Designing an antibody Fv against a HicA family toxin

The target is a HicA family toxin from a type II toxin-antitoxin system. The site spans a helix rich in lysine and arginine and the edge of the neighbouring beta sheet.

Target sequence: MSRLANISGKKAAKAFRRAGWQIVGQVGSHLVLTKPKIRVNLSIPMHKELSIGTLRALIKAAGMTVDKFLSLLK

Starting Fv: VH: DVQLKQSGSSLVQPSQSLSVTCTVSGFSLTGYAVHWVRQSPGKGLEWLGVIFDDGDVQYNAAFISRLSITKDNSKSQVFFKMNSLQARDTAIYYCARSEMIDLIPQPIDYWGQGTSVTVSS VL: DIQVTQTPSSLSASLGGKVTITCKTSQDVFKRLAWYQHKPGKGPRLLIHYASTLQPGIPSRFSGSGSGRDYSFSISNLEPEDIATYYCLQFLEPPTFGGGTKLEIK

The two are predicted to dock like this:
């Protein structure tokens, strides 16, 4: 059972924003986020439901645990 | 007509709290973000925080421990509270709005008249 | 937070002249930069957004340009009503204002 199911791109983007990521624009269907002093950007597909693999990869790229990410969902 | 009307000026004693109410008309708080900005004599304009259309908030890190922004969408009101004021907090406090276009940042486009706050020394 | 350095802090210029104000940001703000006019007793007025786009109703003697970390704002054909303090704002989250430029007309 995955705790990462049924999470939209918009909800994920808001959770990363709560973690201090900045939304800097959009490329195609992907929202682009940066965070000060972190070299990598996040590219979040703005789908109604993110694949679990995509979301897990985004959480890892953000340097977060799954538990921390879930605590930022509202 | 877009308007942001603020509660009037205040004289505040050191260590007390400031409360300012911003009442909006001509737009819905469910579709716009409201920012708080102050102008102090030595620093010019300084951004304090924002409440988004969905009620989520973001605060300037220097103020996060003593700042609270809330709203009541049905009354078209945004509430600003700042605790533990000192003389350096003497400023004119503004509410101001920005559009919500997806999550992409938008500029502040309309401002309130300002609330003059003096902290006695 | 993104730091914004606005120069100069004050200007004095003649009616009919031209002035230029600059803002440098500590990182690329992707043209999320706006310019405001602020007069005592009133809220600030948005003049230019997205670095170079004039707000409706703003005279074309106001202009803006720039990208990346470097932005400029100019007023040509200065009029007495242009006496004000001018600010840039980078509006990524969290937003940050420049220090302001006080304009006097002699």
């Amino acid at each position: 059972m995955s705790r990462l199911a049924n999470i939209s791109g918009k909800k994920a983007a808001k959770a990363f924003r709560r973690a201090g990521w900045q939304i800097v624009g959009q490329v195609g269907s992907h929202l682009v986020l940066t965070k000060p002093k972190i070299r990598v950007n996040l590219s979040i597909p703005m789908h109604k439901e993110l694949s679990i693999g995509t979301l897990r990869a985004l959480i890892k790229a953000a340097g977060m645990t799954v538990d921390k990410f879930l605590s930022l969902l509202k | 007509d877009v308007q942001l009307k603020q509660s009037g000026s205040s004289l505040v004693q050191p260590s007390q709290s400031l409360s300012v109410t911003c009442t909006v008309s001509g737009f819905s708080l469910t579709g716009y973000a409201v920012h708080w900005v102050r102008q102090s004599p030595g620093k010019g304009l300084e951004w304090l925080g924002v409440i988004f259309d969905d009620g989520d908030v973001q605060y300037n890190a220097a103020f996060i421990s003593r700042l609270s922004i809330t709203k009541d969408n049905s009354k078209s009101q945004v509430f600003f509270k700042m605790n533990s004021l000192q003389a350096r907090d003497t400023a004119i406090y503004y509410c101001a709005r920005s559009e919500m276009i997806d999550l992409i940042p938008q500029p502040i486009d309309y401002w309130g008249q300002g609330t003059s706050v003096t902290v006695s020394s | 937070d993104i730091q914004v350095t606005q120069t100069p802090s004050s200007l004095s210029a003649s009616l009919g002249g031209k002035v230029t104000i600059t803002c440098k940001t500590s990182q690329d703000v992707f043209k999320r930069l706006a310019w405001y006019q602020h007069k005592p007793g009133k809220g600030p007025r948005l003049l230019i957004h997205y670095a170079s786009t004039l707000q409706p109703g703003i005279p074309s003697r106001f202009s803006g340009s720039g990208s990346g970390r470097d932005y400029s704002f100019s007023i040509s054909n200065l009029e007495p009503e242009d006496i004000a303090t001018y600010y840039c704002l980078q509006f990524l989250e969290p937003p940050t204002f420049g220090g302001g430029t006080k304009l006097e007309i002699k």

HC and LC mark the antibody's heavy and light chains, each numbered sequentially; residues without a prefix are the target's. All structures and binding outcomes here come from computation, and none has been measured.

At the start, HC F52, D54 and D56 in CDR-H2 face the basic helix, HC L103 and P105 in CDR-H3 reach I23, and the light chain meets Q22 and V24 on the strand. Each candidate is built on and compared with the template, the best design so far.

The first candidate combines HC D54->N, at an aspartate salt-bridged to K14, with LC E93->I, at a CDR-L3 glutamate hydrogen-bonded to the backbone of Q22. It comes out far behind in the prediction. No reliable pose emerges. Removing acids opposite a basic surface is a plausible cause, but the two mutations cannot be separated.

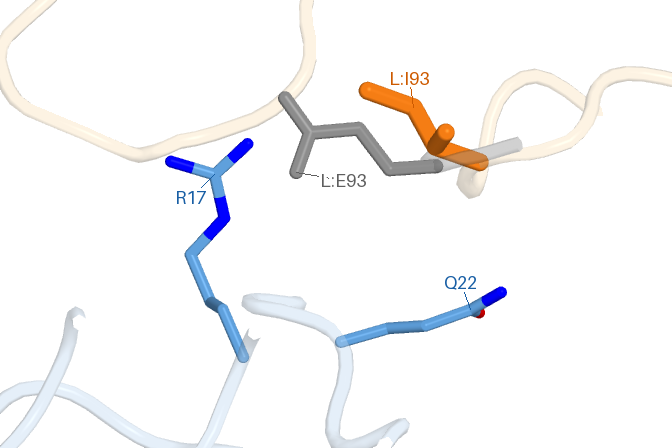
LC E93->I near R17 and Q22, with the old side chain gray, the new one orange and target residues blue. Each close-up shows one of several predicted models, with close polar atoms joined by dashes; some don't hold up in repeat predictions, and the text doesn't count them.

HC L103->Y replaces a leucine nestled among K10, K14, I23 and L31. The candidate is inferior by the score. Tyrosine keeps K10 and I23 but loses K14 and L31, while LC L92 gains Q22. A flat ring probably fits this hollow between helix and sheet less well than a branched aliphatic group.

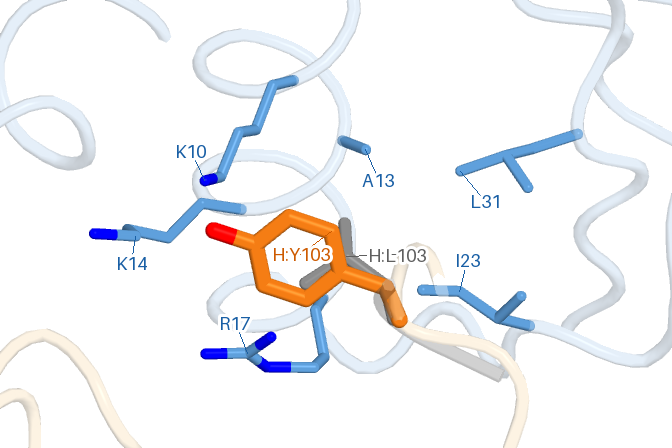
HC L103->Y with K10, K14, I23 and L31.

HC F52->D exchanges a phenylalanine lying against R17 for an acid. This comes out ahead in the prediction and becomes the template. HC D52 forms a salt bridge with K14, HC D54 adds one with K10, HC D56 now pairs with K14 too, and LC L92 reaches Q22. The helix seems to reward a cluster of carboxylates more than a ring against its arginine.

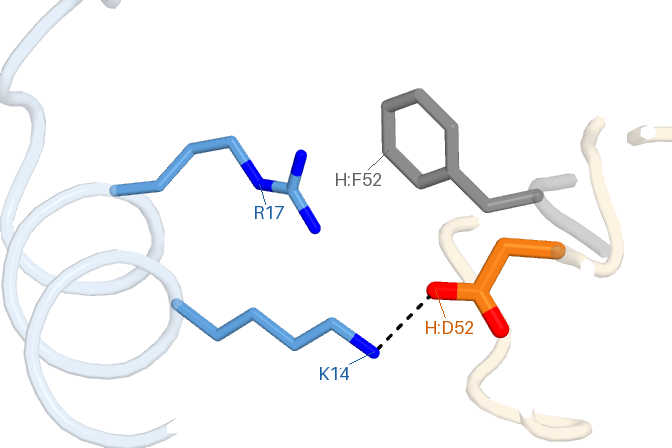
HC F52->D with K14 and R17.

Next, HC D54->E lengthens the acid bridging K10 and K14, and HC D102->L alters a CDR-H3 residue that only grazes Q26 and L31. The score is essentially unchanged, so the template stays. Glutamate keeps both salt bridges and leans on K10, leucine remains peripheral, and HC I104 loses G25. Flexible lysines can probably accommodate either length of acid.

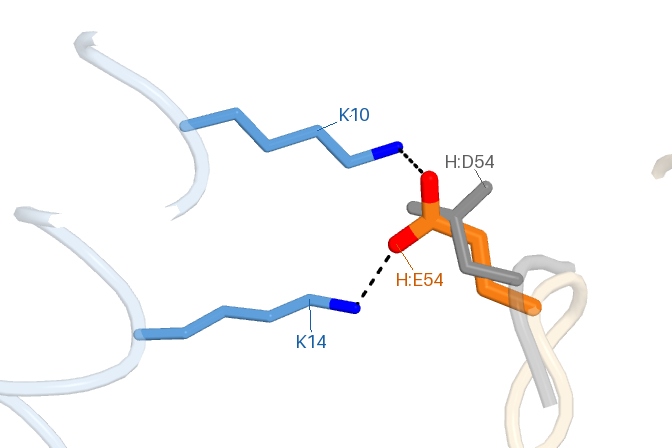
HC D54->E with K10 and K14.

LC Q27->S shortens a CDR-L1 glutamine that hydrogen-bonds to Q22. Candidate and template finish level in the prediction, and the mutation is not kept. Serine makes no lasting contact, so that bond appears to be worth little, perhaps because water can replace it.

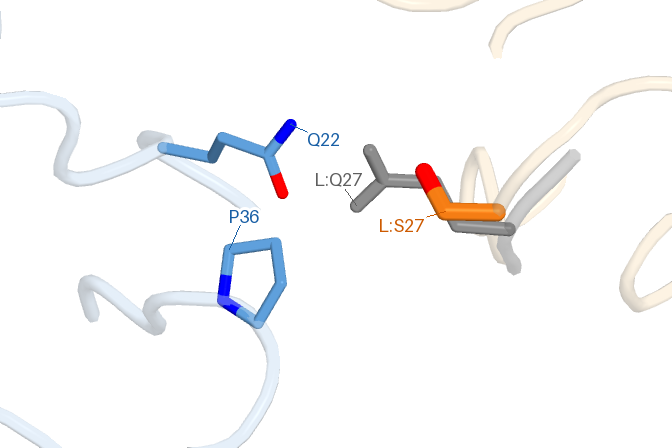
LC Q27->S with Q22 and P36.

HC G31->K adds a long basic side chain in CDR-H1, where glycine has no persistent contact with the target. By the score it makes no real difference, and glycine stays. The lysine finds no partner either, and presumably lies too far away for its charge to matter.

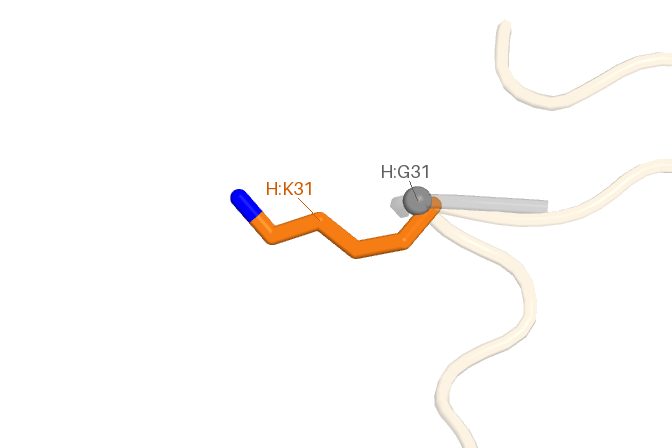
HC G31->K, with no target residue close enough to draw.

LC R32->N, at a CDR-L1 arginine hydrogen-bonded to the V24 backbone, comes together with LC E93->P, at a glutamate that in this template lies against R17 and salt-bridges to it. The pair comes out behind in the prediction. Asparagine preserves the backbone bond, but proline leaves R17 and merely brushes Q22. HC I104 shifts from G25 to Q26, and HC P105 gains V24. The lost salt bridge is the likelier cost, though this candidate does not isolate it.

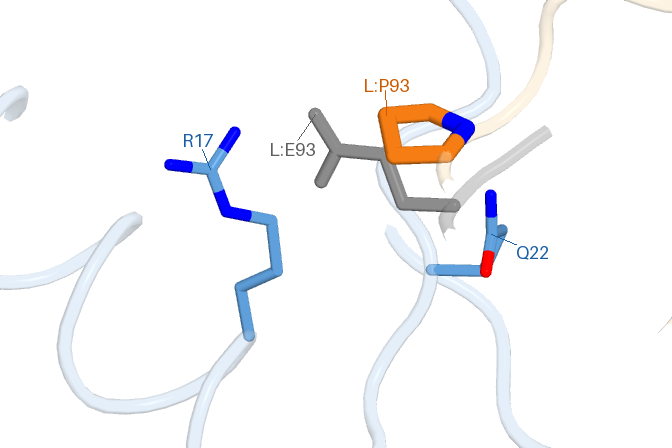
LC E93->P with R17 and Q22.

HC L103->W puts the largest side chain where leucine touches K10, K14, I23 and L31. The result is far inferior by the score. Tryptophan retains K10 and L31 but reaches toward G9 and M46, giving up K14 and I23. HC I104 also loses G25, and LC E93 its packing against R17. The indole is probably too bulky for the hollow and unsettles the surrounding interface.

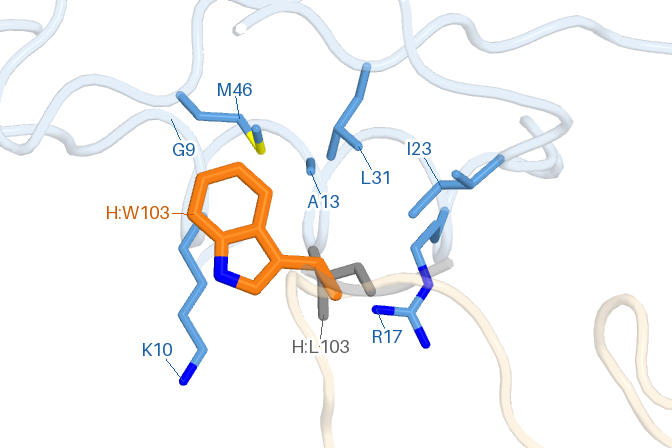
HC L103->W with G9, K10, I23, L31 and M46.

HC D102->G removes the side chain that skims Q26 and L31. The prediction hardly moves, and the template is retained. Glycine has no stable contact. With aspartate, leucine and glycine all apparently tolerated, this position seems to contribute little.

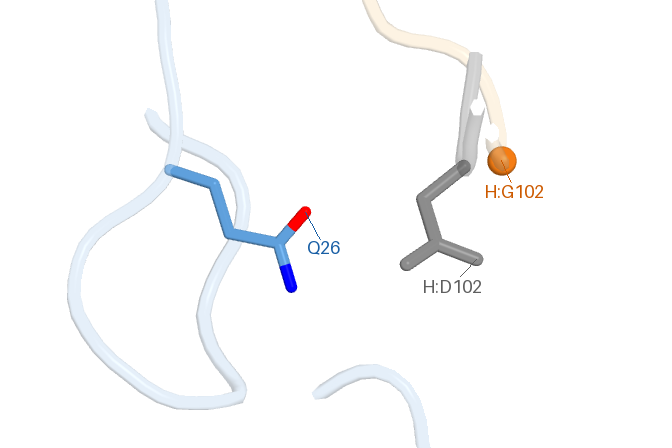
HC D102->G with Q26.

HC D56->N neutralises the aspartate that bridges K14 and R18. This candidate falls far behind in the prediction. Both salt bridges disappear, leaving only a faint contact with K14. Since asparagine has almost the same shape, the charge is very likely what matters.

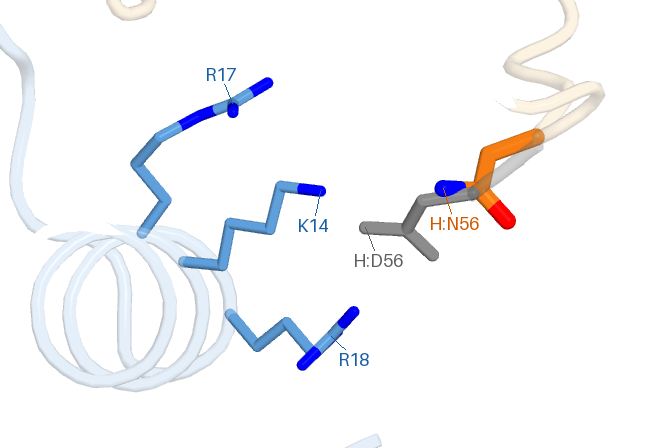
HC D56->N with K14, R17 and R18.

HC D52->F restores the original ring in place of the acid paired with K14, while HC L103->F replaces the leucine among K10, K14, I23 and L31. Together they are far inferior by the score. The complex has no dependable pose from which to read contacts. Undoing an earlier gain and putting another aromatic in the hollow could both hurt, in unknown proportions.

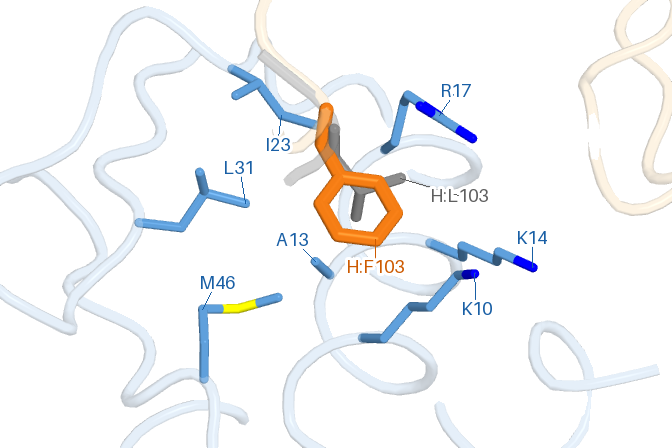
HC L103->F with K10, K14, I23 and L31.

HC I104->Y changes the CDR-H3 isoleucine resting on G25 and L31. The prediction puts it behind the template. Tyrosine holds on to G25 but loses L31, suggesting that a compact branched side chain sits better on this part of the sheet.

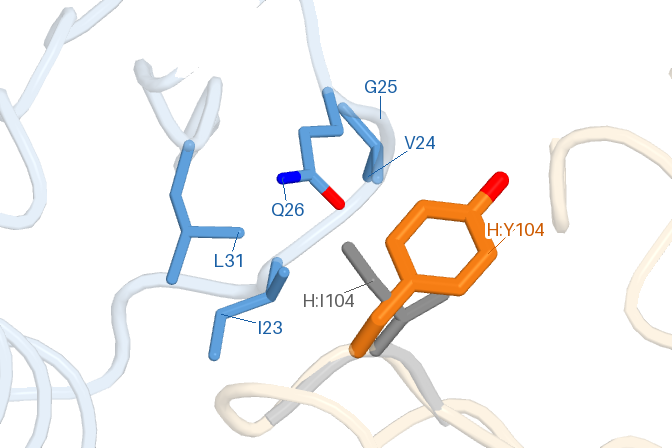
HC I104->Y with G25, Q26 and L31.

HC D56->Q offers a longer amide in place of the acid paired with K14 and R18. By the score it is inferior by a wide margin. Glutamine makes only glancing contacts with K14, R18 and K74. As with asparagine, a neutral polar group appears unable to stand in for the carboxylate.

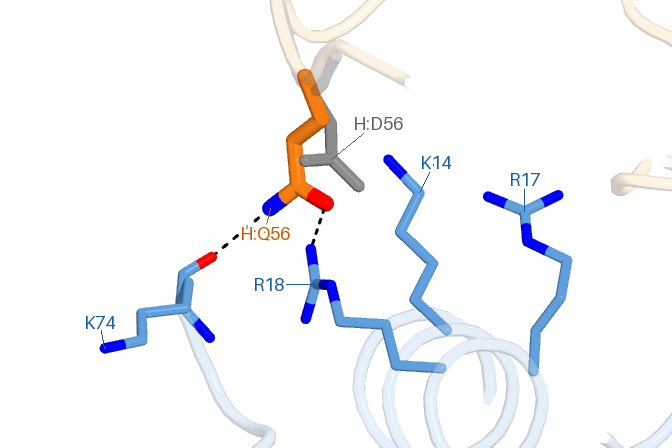
HC D56->Q with K14, R18 and K74.

In CDR-L3, LC F91->Y changes a residue with no sustained target contact, and LC L92->I changes one lying against Q22. This candidate is superior by the score, and both mutations enter the template. LC Y91 still stays clear of the target, while LC I92 touches V24 as well as Q22. HC P105 gains V24 and HC I104 moves from G25 to Q26, although LC R32 loses its backbone bond and LC E93 its packing against R17. Closer nonpolar contact around V24 may explain the gain, but neither mutation is tested alone.

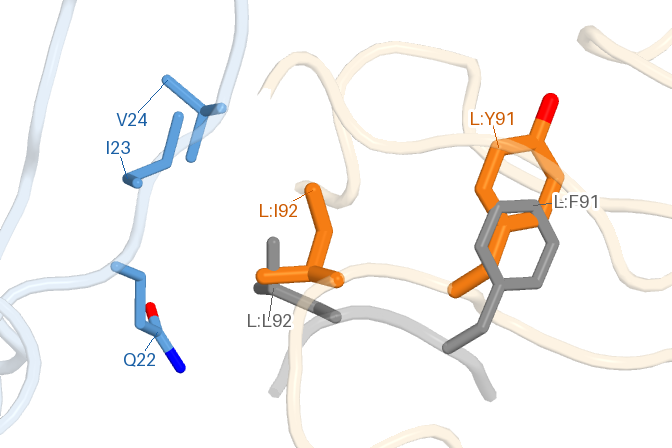
LC L92->I and LC F91->Y with Q22, I23 and V24.

HC P105->I replaces the proline sitting against I23 and V24. It comes out behind in the prediction. Isoleucine has no lasting hold on the target, and other contacts rearrange: HC D53 loses its salt bridge with K10, while HC D52 pairs with R17, HC D56 leans on K14 and HC I104 regains G25. Proline probably both covers the strand and keeps CDR-H3 in shape.

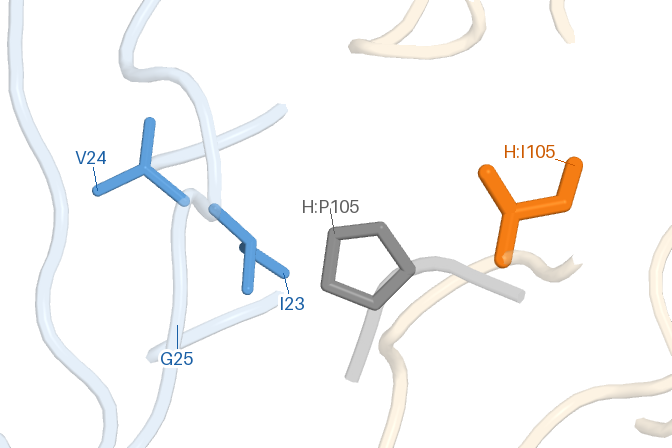
HC P105->I with I23, V24 and G25.

LC R32->N is now made alone, at an arginine that in this template only brushes V24 and G25. The candidate is superior by the score and takes over as template. Asparagine restores the hydrogen bond to the V24 backbone, and LC F30 gains contact with T34. A short neutral amide plausibly suits the strand edge of a basic protein better than a long cation. This also points to LC E93->P as the liability in the earlier pair, although the template has changed since then.

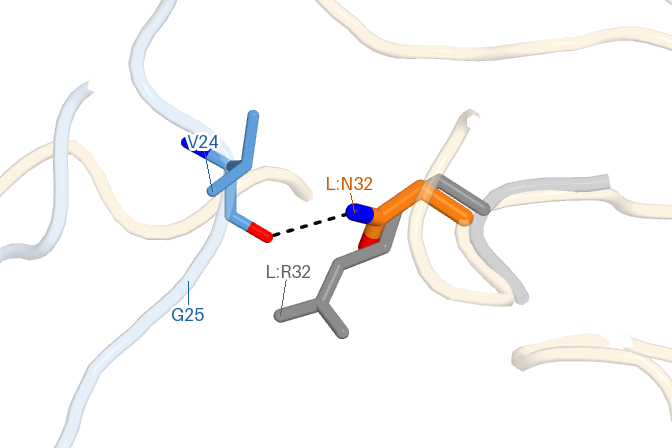
LC R32->N with V24 and G25.

HC D53->Q replaces the CDR-H2 aspartate salt-bridged to K10. The prediction places this candidate behind, and the aspartate stays. Glutamine is left in marginal contact with K10, again suggesting that the helix needs charged partners.

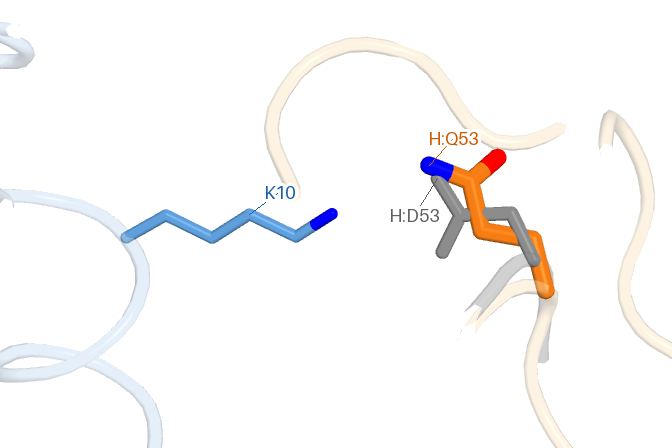
HC D53->Q with K10.

The best design overall carries HC F52->D, LC R32->N, LC F91->Y and LC L92->I. It comes out far ahead of the starting Fv in the prediction, with a confidently modelled interface.

Final Fv: VH: DVQLKQSGSSLVQPSQSLSVTCTVSGFSLTGYAVHWVRQSPGKGLEWLGVIDDDGDVQYNAAFISRLSITKDNSKSQVFFKMNSLQARDTAIYYCARSEMIDLIPQPIDYWGQGTSVTVSS VL: DIQVTQTPSSLSASLGGKVTITCKTSQDVFKNLAWYQHKPGKGPRLLIHYASTLQPGIPSRFSGSGSGRDYSFSISNLEPEDIATYYCLQYIEPPTFGGGTKLEIK

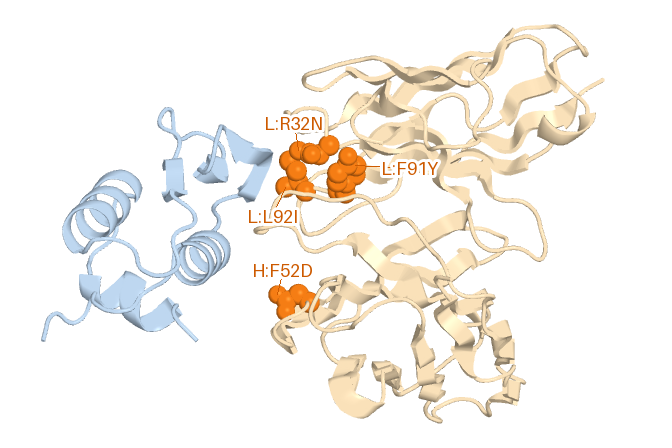
The whole final complex, with the target pale blue, the binder pale orange and side chains that differ from the start as orange spheres.

Against the helix, the predictions favor acids: HC D52, D53, D54 and D56 engage K10, K14 and R18, and LC E93 pairs with R17. Glutamate appears acceptable at HC 54, but neutral amides are disfavored at HC 53 and especially at HC 56.

Between helix and sheet, and along the strand, they favor compact nonpolar side chains: leucine at HC 103, isoleucine at HC 104 and proline at HC 105, with LC I92 (introduced alongside LC Y91) and LC F30 around V24. A short amide at LC 32 suits the V24 backbone. HC 31, HC 102 and LC 27 seem tolerant of the changes tried. What the predictions advise against is stripping negative charge from the side facing the helix, putting aromatic rings at HC 103 or 104, and giving up the proline at HC 105.